# Side-chain variants of a minibinder against a DUF2071 protein

The starting design is a 65-residue helical minibinder set against a DUF2071 domain-containing protein from Gammaproteobacteria.

Target sequence: MQHVTRGPEPAEQNALPVTDRPWQRLRFADHLVPRPPVSGINVRCRLEHFAIVSYAVDPAQLRRLIPPRFMLDTLMIDGRERGLVSAVPFRNVDFTLAAYPCPYLRMGQTDYRAYIIDRLTGERAVWFFGTTLDSWALPIPRHVWQQPWHRGRLRFDCALDPSASRYEHYRLHTAAPEASVELSLTQRDVPPPTYPGFPDEETALVYLTHPLVGFFHRRRDGHLGAYRVWHDQLKVTPGRLLNARFDFFARLGLVSLAEQQHPHSVLMQPINDFTVFLPPTRLEPE

Starting binder: MSPREILLKVFRDIGYHSIADFLDEVFDRHPGLSEEKIVAAIIELYYIYAYDEEDFKEALDEALE

Here is the predicted structure of the unmutated complex.
Amino acid sequence: MQHVTRGPEPAEQNALPVTDRPWQRLRFADHLVPRPPVSGINVRCRLEHFAIVSYAVDPAQLRRLIPPRFMLDTLMIDGRERGLVSAVPFRNVDFTLAAYPCPYLRMGQTDYRAYIIDRLTGERAVWFFGTTLDSWALPIPRHVWQQPWHRGRLRFDCALDPSASRYEHYRLHTAAPEASVELSLTQRDVPPPTYPGFPDEETALVYLTHPLVGFFHRRRDGHLGAYRVWHDQLKVTPGRLLNARFDFFARLGLVSLAEQQHPHSVLMQPINDFTVFLPPTRLEPE
Amino acid sequence: MSPREILLKVFRDIGYHSIADFLDEVFDRHPGLSEEKIVAAIIELYYIYAYDEEDFKEALDEALE
Repeated sequence: MQHVTRGPEPAEQNALPVTDRPWQRLRFADHLVPRPPVSGINVRCRLEHFAIVSYAVDPAQLRRLIPPRFMLDTLMIDGRERGLVSAVPFRNVDFTLAAYPCPYLRMGQTDYRAYIIDRLTGERAVWFFGTTLDSWALPIPRHVWQQPWHRGRLRFDCALDPSASRYEHYRLHTAAPEASVELSLTQRDVPPPTYPGFPDEETALVYLTHPLVGFFHRRRDGHLGAYRVWHDQLKVTPGRLLNARFDFFARLGLVSLAEQQHPHSVLMQPINDFTVFLPPTRLEPE
Repeated sequence: MSPREILLKVFRDIGYHSIADFLDEVFDRHPGLSEEKIVAAIIELYYIYAYDEEDFKEALDEALE
């Protein structure tokens, strides 16, 4: 007879308690949707050098930064409840606004996000802490009290093995006063990923890649805003971190520089297709 | 259709007449800039600031000065 309980009981409970919360298994078949009809102003673009570098963090630090409307979408890792955050660098290419092609807009971008559930709708989503953007053509005005757009210069230095479409090296350098980055990834000698806290790989991939809504604070009025996107199933493959410095995560108190060397997971895709529905919605106060 | 006309039609077709009228005035206020430059500025800044019409307008005016 084997019992695992949360608290010690006298004779059977000399082992430390293990808190299991079985994760609901997620399947792409239940989450993929066709692209919604075109309405409003849509951006279509491709995201080149797309990566998701994720870290397990203390949920108390996330709770402090994320409005109470949202539940934190946490996992049990090594007996502790953890939230996930990700840095998501890419370069926007082949940019089209409402069918108007804009080949001049090649903008490096890094989104910093957490994973949440909207209490009002039950929808899985992301919370955006901030975004770094490289604008080649125009100064980006600095507005610091809503979704913090940080102007940066993002320089990608990436090499793909042409026979396998896998990165030999992936380097990103970002010069940005509040959000500098040094990142080095590879897809050489990548061990099989474990995706701690998830019951299987597909669940981890749906969780990390397929939220289609992102929430943020609006600059002028402090209300919540929401971006909606669409993409097909992303074809990400595992990578391996060689070095990371995301100053923004350290500044937020979410991931120390030492912790940044031990990601939860690294996912990479050389190029994918996104639709962004604009304008983002404004949410009324509760 | 010119780049200006295409872009204004995009906004008008979805009922964003206030934005379209503002953009029309932006083109008029900058006759020394090429339409392509103004259109590129509009598209980039709308991508960034679509969440708030006033921020978009301020950003566009600053960028074209």

Binder helix 3 lies across a largely hydrophobic surface that includes target F95, L97, M107 and W149. Helix 1 meets the target loops around I41 and Y100, while helix 4 and the loop before it turn acidic side chains toward target R218, R219 and R220. Every structure and binding outcome here is predicted, and none is measured.

## 1. D55->E

Binder D55, in helix 4, forms salt bridges with target R219 and R220. After D55->E, the binder is predicted to bind tighter, and this variant becomes the current lead. E55 keeps only the R219 bridge, and binder A50 loses touch with target L278. The longer side chain may place its charge more comfortably, but the contacts alone don't explain the gain.

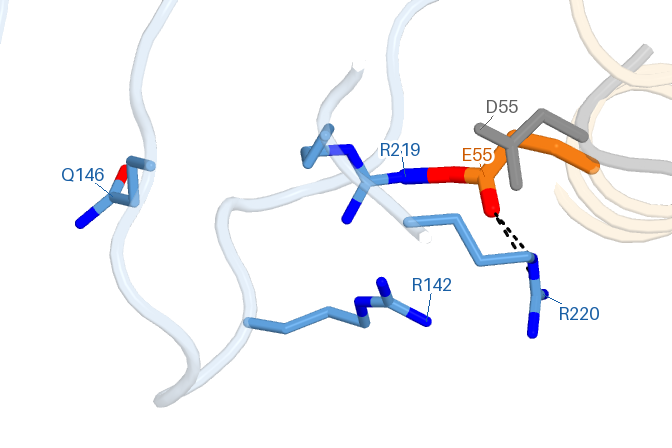
D55->E near target R142, Q146, R219 and R220, with the old side chain gray, the new one orange and target residues blue. The close-ups each come from a single predicted structure, whose polar contacts are dashed; the text counts only contacts that most of the models share.

## 2. F11->K

Binder F11, in helix 1, rests against target I41. The F11->K change seems to hurt predicted binding badly. The variant cannot be placed reliably on the target. Probably a charged, flexible lysine is a poor substitute for a ring that covers an isoleucine and may also support the binder's fold.

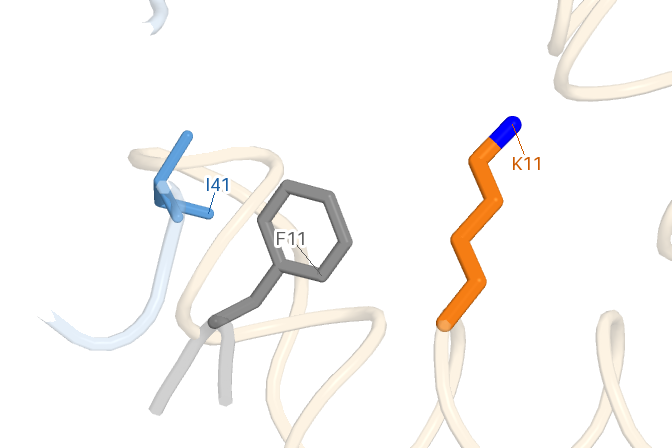
F11->K beside target I41, overlaid on the earlier design's pose.

## 3. K9->G

Binder K9, also in helix 1, makes no consistent target contact. For K9->G, the computed call is neutral, so the lead keeps lysine. G9 only grazes target Y100, and the lysine side chain apparently contributes little.

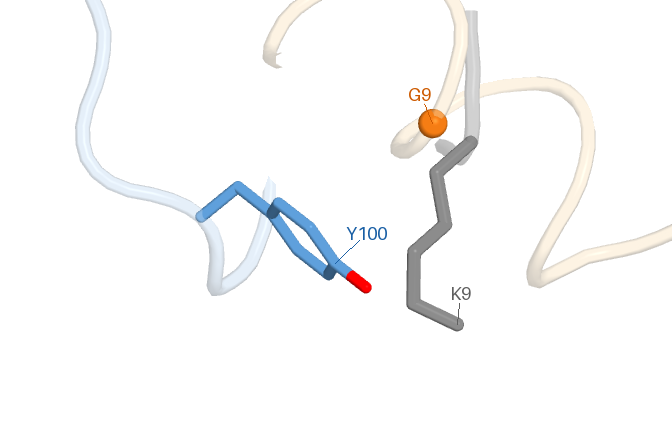
K9->G beside target Y100.

## 4. Y46->R

Binder Y46, in helix 3, lies against target I41 and L278. Given Y46->R, the variant is expected to fall short of the current lead. Its pose is uncertain, leaving no new contacts to interpret, but these aliphatic neighbours presumably suit an aromatic ring better than a charged guanidinium group.

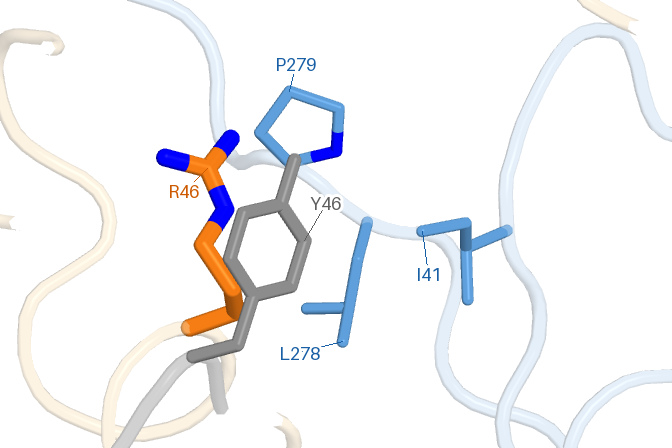
Y46->R with target I41, L278 and P279.

## 5. Y47->S

The Y47->S variant alters a helix 3 tyrosine that contacts target F95 and M107 and hydrogen-bonds to Q109, while its backbone bonds to target Y227. It is predicted to be much the weaker binder. No dependable pose emerges. Serine keeps a hydroxyl, but is probably too short to reach Q109 or fill the ring's space.

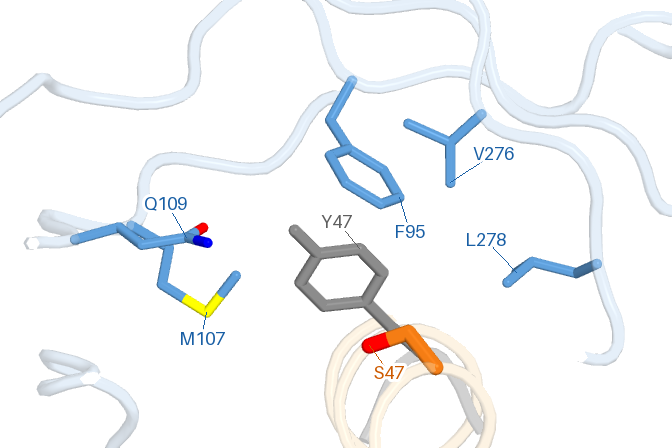
Y47->S among target F95, M107, Q109, V276 and L278, overlaid on the earlier design's pose.

## 6. D13->W

Binder D13, in helix 1, only brushes target Y100. With D13->W, modelled binding comes out far weaker than for the current lead. The variant has no well-defined placement, and so slight an original contact doesn't account for the loss. Tryptophan might crowd the interface edge or disturb the helix.

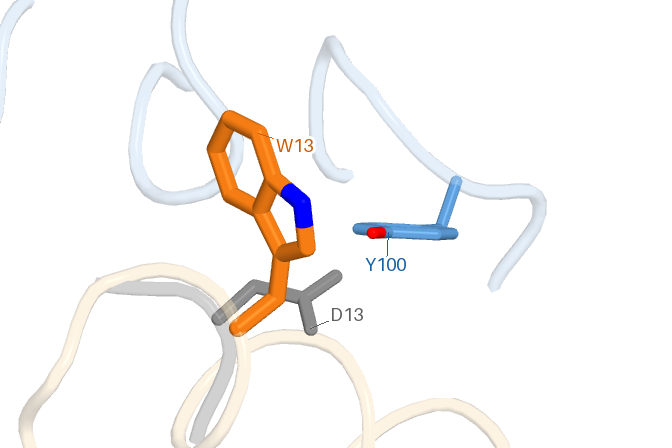
D13->W near target Y100, overlaid on the earlier design's pose.

## 7. A50->I

Binder A50, in the loop after helix 3, sits against target P279. After A50->I, the binder is expected to bind more loosely. I50 touches both P279 and P280, and binder I6, V10 and F11 gain contacts with target P101, A99 and L97, respectively. However, binder Y47 loses its backbone hydrogen bond to target Y227, and binder E58 its salt bridge to target R220. The added bulk may shift the binder, trading polar anchors for less useful packing.

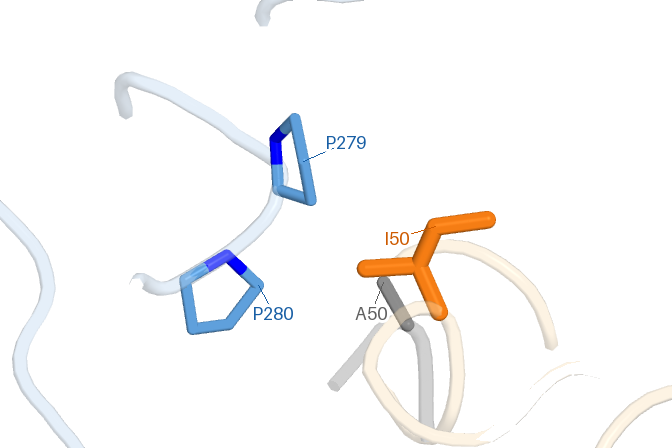
A50->I beside target P279 and P280.

## 8. V10->Y

Binder V10, in helix 1, nestles against target L97 and Y100. In the prediction, the V10->Y change seems to hurt. Y10 instead contacts target I41 and A98 and hydrogen-bonds to the G40 backbone, while binder Y47 loses its contact with target M107 and its bond to Q109. Accommodating the ring plausibly unsettles helix 3.

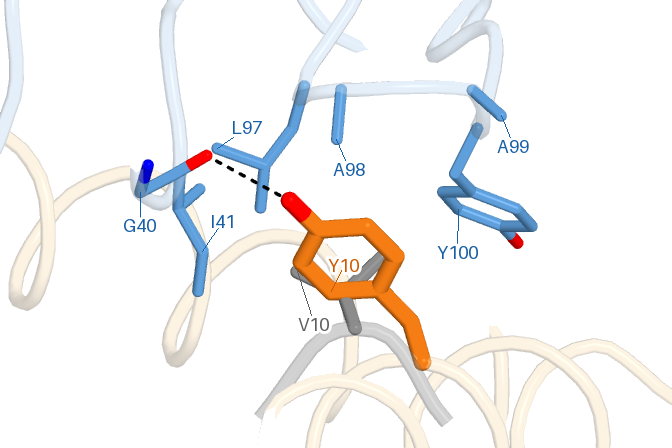
V10->Y with target G40, I41, L97, A98, A99 and Y100.

## 9. D52->Y

In the current lead, binder loop residue D52 makes only glancing contact with target R220. The computed call on D52->Y is strongly unfavorable. No reliable complex is obtained. Removing a negative charge beside the target's arginines may cost attraction even without a steady salt bridge, and aspartate may also help shape this loop.

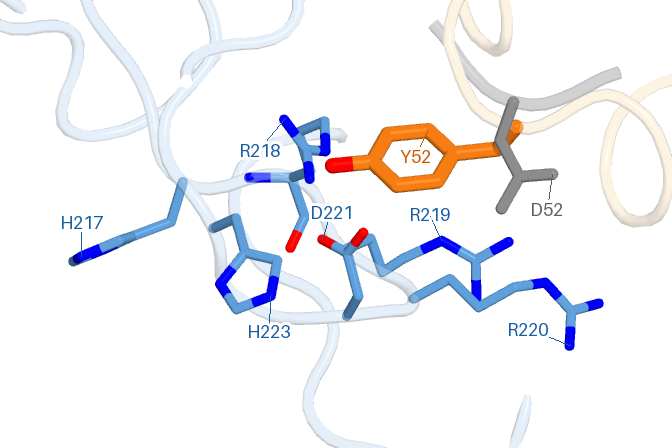
D52->Y near target H217, R218, R219, R220, D221 and H223, overlaid on the earlier design's pose.

## 10. Y16->L

Binder Y16, in the loop after helix 1, just reaches target P279 in the current lead. Given Y16->L, the variant is expected to surpass that lead by a wide margin, and it takes over, carrying E55 along. L16 only skims target I41, but binder I6 gains contact with target P101, and binder V10 with target A99. The benefit may be indirect, with the smaller side chain letting helix 1 settle better. Those two contacts also appear with A50->I, so they cannot be the whole explanation.

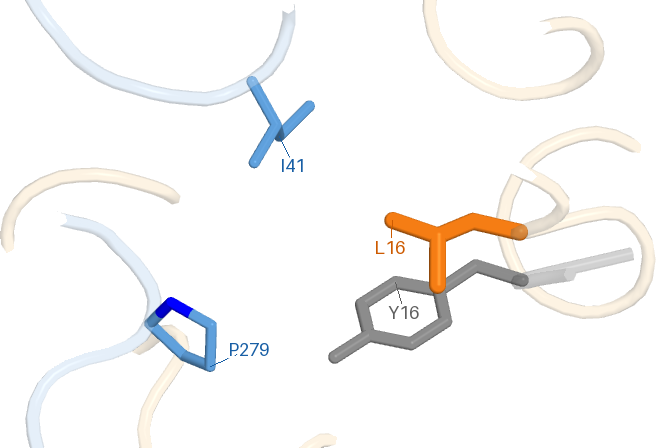
Y16->L with target I41 and P279.

## 11. Y49->D

The Y49->D variant replaces a helix 3 ring that leans on target R219. It is predicted to be a weaker binder than the current lead. D49 hydrogen-bonds to the R219 backbone and binder V10 picks up target G40, but binder Y51, E55 and L64 lose packing against target F216, R219 and W136, respectively. The ring apparently offers support that another acid cannot replace, even beside an arginine.

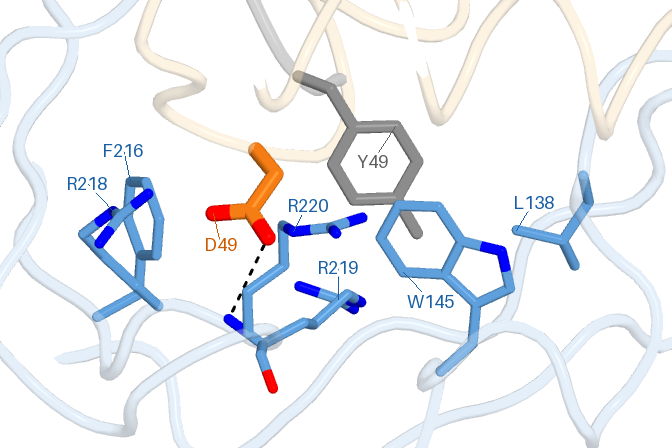
Y49->D with target L138, W145, F216, R218, R219 and R220.

## 12. E36->K

Binder E36, early in helix 3, has no persistent partner on the target. With E36->K, predicted binding comes out stronger than for the current lead, so K36 is kept alongside L16 and E55. Lysine finds no steady partner either, so contacts don't explain the result. Longer-range electrostatics or a better charge balance within the binder are possibilities.

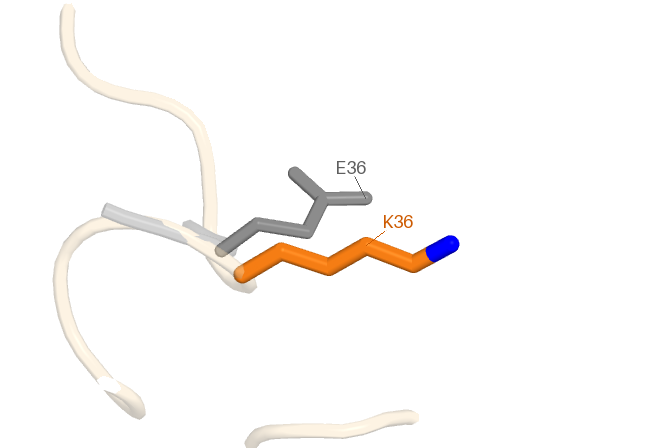
E36->K, with no target residue close enough to draw.

## 13. Y51->D

Binder loop residue Y51 lies against target F216, R218 and P280 and hydrogen-bonds to the R219 backbone. After Y51->D, the modelled binder likely binds more loosely. D51 forms salt bridges with R218 and R219, makes a backbone hydrogen bond to R218 and retains P280, but gives up F216. Binder Y47 trades packing against target L278 for Q109 and L133. Binder D52 also loses its bridge to target R282, and binder E55 its bond to the target R220 backbone. The new charge pairs seem not to repay the lost ring and disturbed neighbours.

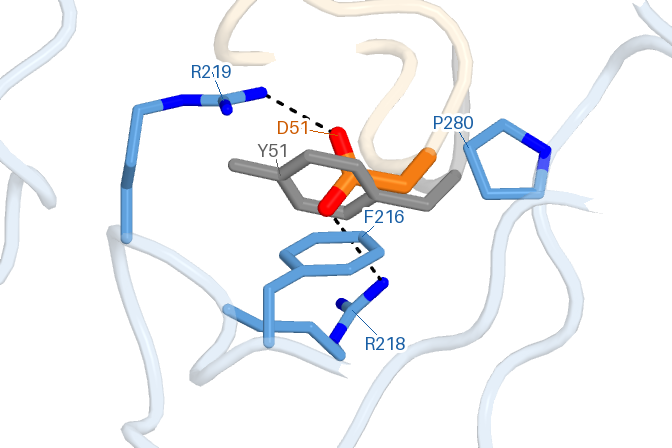
Y51->D with target F216, R218, R219 and P280.

## 14. V39->M

Binder V39, in helix 3, contacts target Y100. The V39->M change seems to hurt greatly in the prediction. M39 still meets Y100, so the contacts leave the drop unexplained. A compact valine may fit where a longer, flexible methionine is strained.

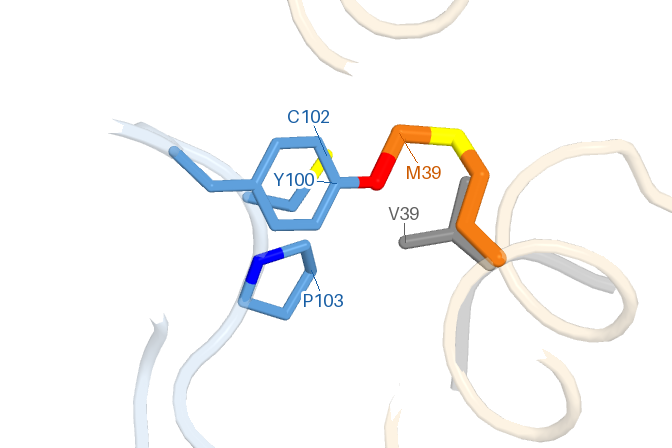
V39->M with target Y100, C102 and P103.

## The resulting design and what the target favors

The best design is variant 12, combining Y16->L, E36->K and D55->E. It has a confidently modelled interface and is predicted to bind far better than the start.

Final binder: MSPREILLKVFRDIGLHSIADFLDEVFDRHPGLSEKKIVAAIIELYYIYAYDEEEFKEALDEALE

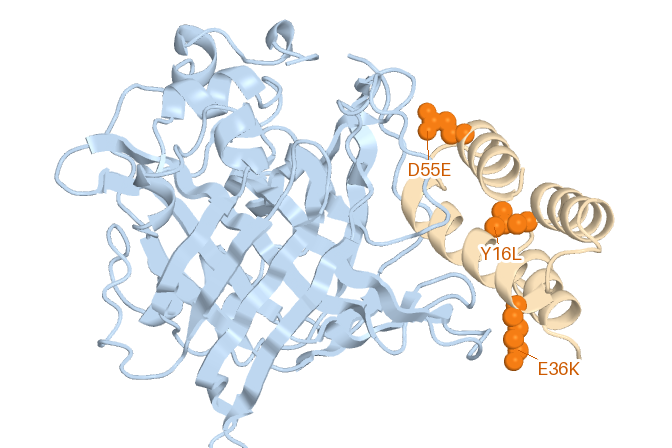
The final complex, with the target pale blue, the binder pale orange and side chains that differ from the start as orange spheres.

The predictions favor an aromatic centre on the binder: Y46 against target I41 and L278, Y47 against target F95 with a hydrogen bond to Q109, Y49 along target R219, and Y51 against target F216. Binder I43 and I48 extend this hydrophobic surface, although neither is varied here. Near target I41, the preference is for phenylalanine over lysine at binder position 11 and leucine over tyrosine at 16.

Around that centre, the predictions favor compact side chains at binder V10, V39 and A50. They also favor acids facing the target's arginines, with aspartate at 52 and glutamate at 55, joined by the untested E58. Away from direct contact, lysine is preferred to glutamate at 36, and position 9 tolerates glycine.

The changes they disfavor are swapping the aromatic anchors for charged or small polar residues, enlarging the compact positions, and putting bulky rings at binder 13 or 52. An added contact appears to be worth little if it dislodges existing ones.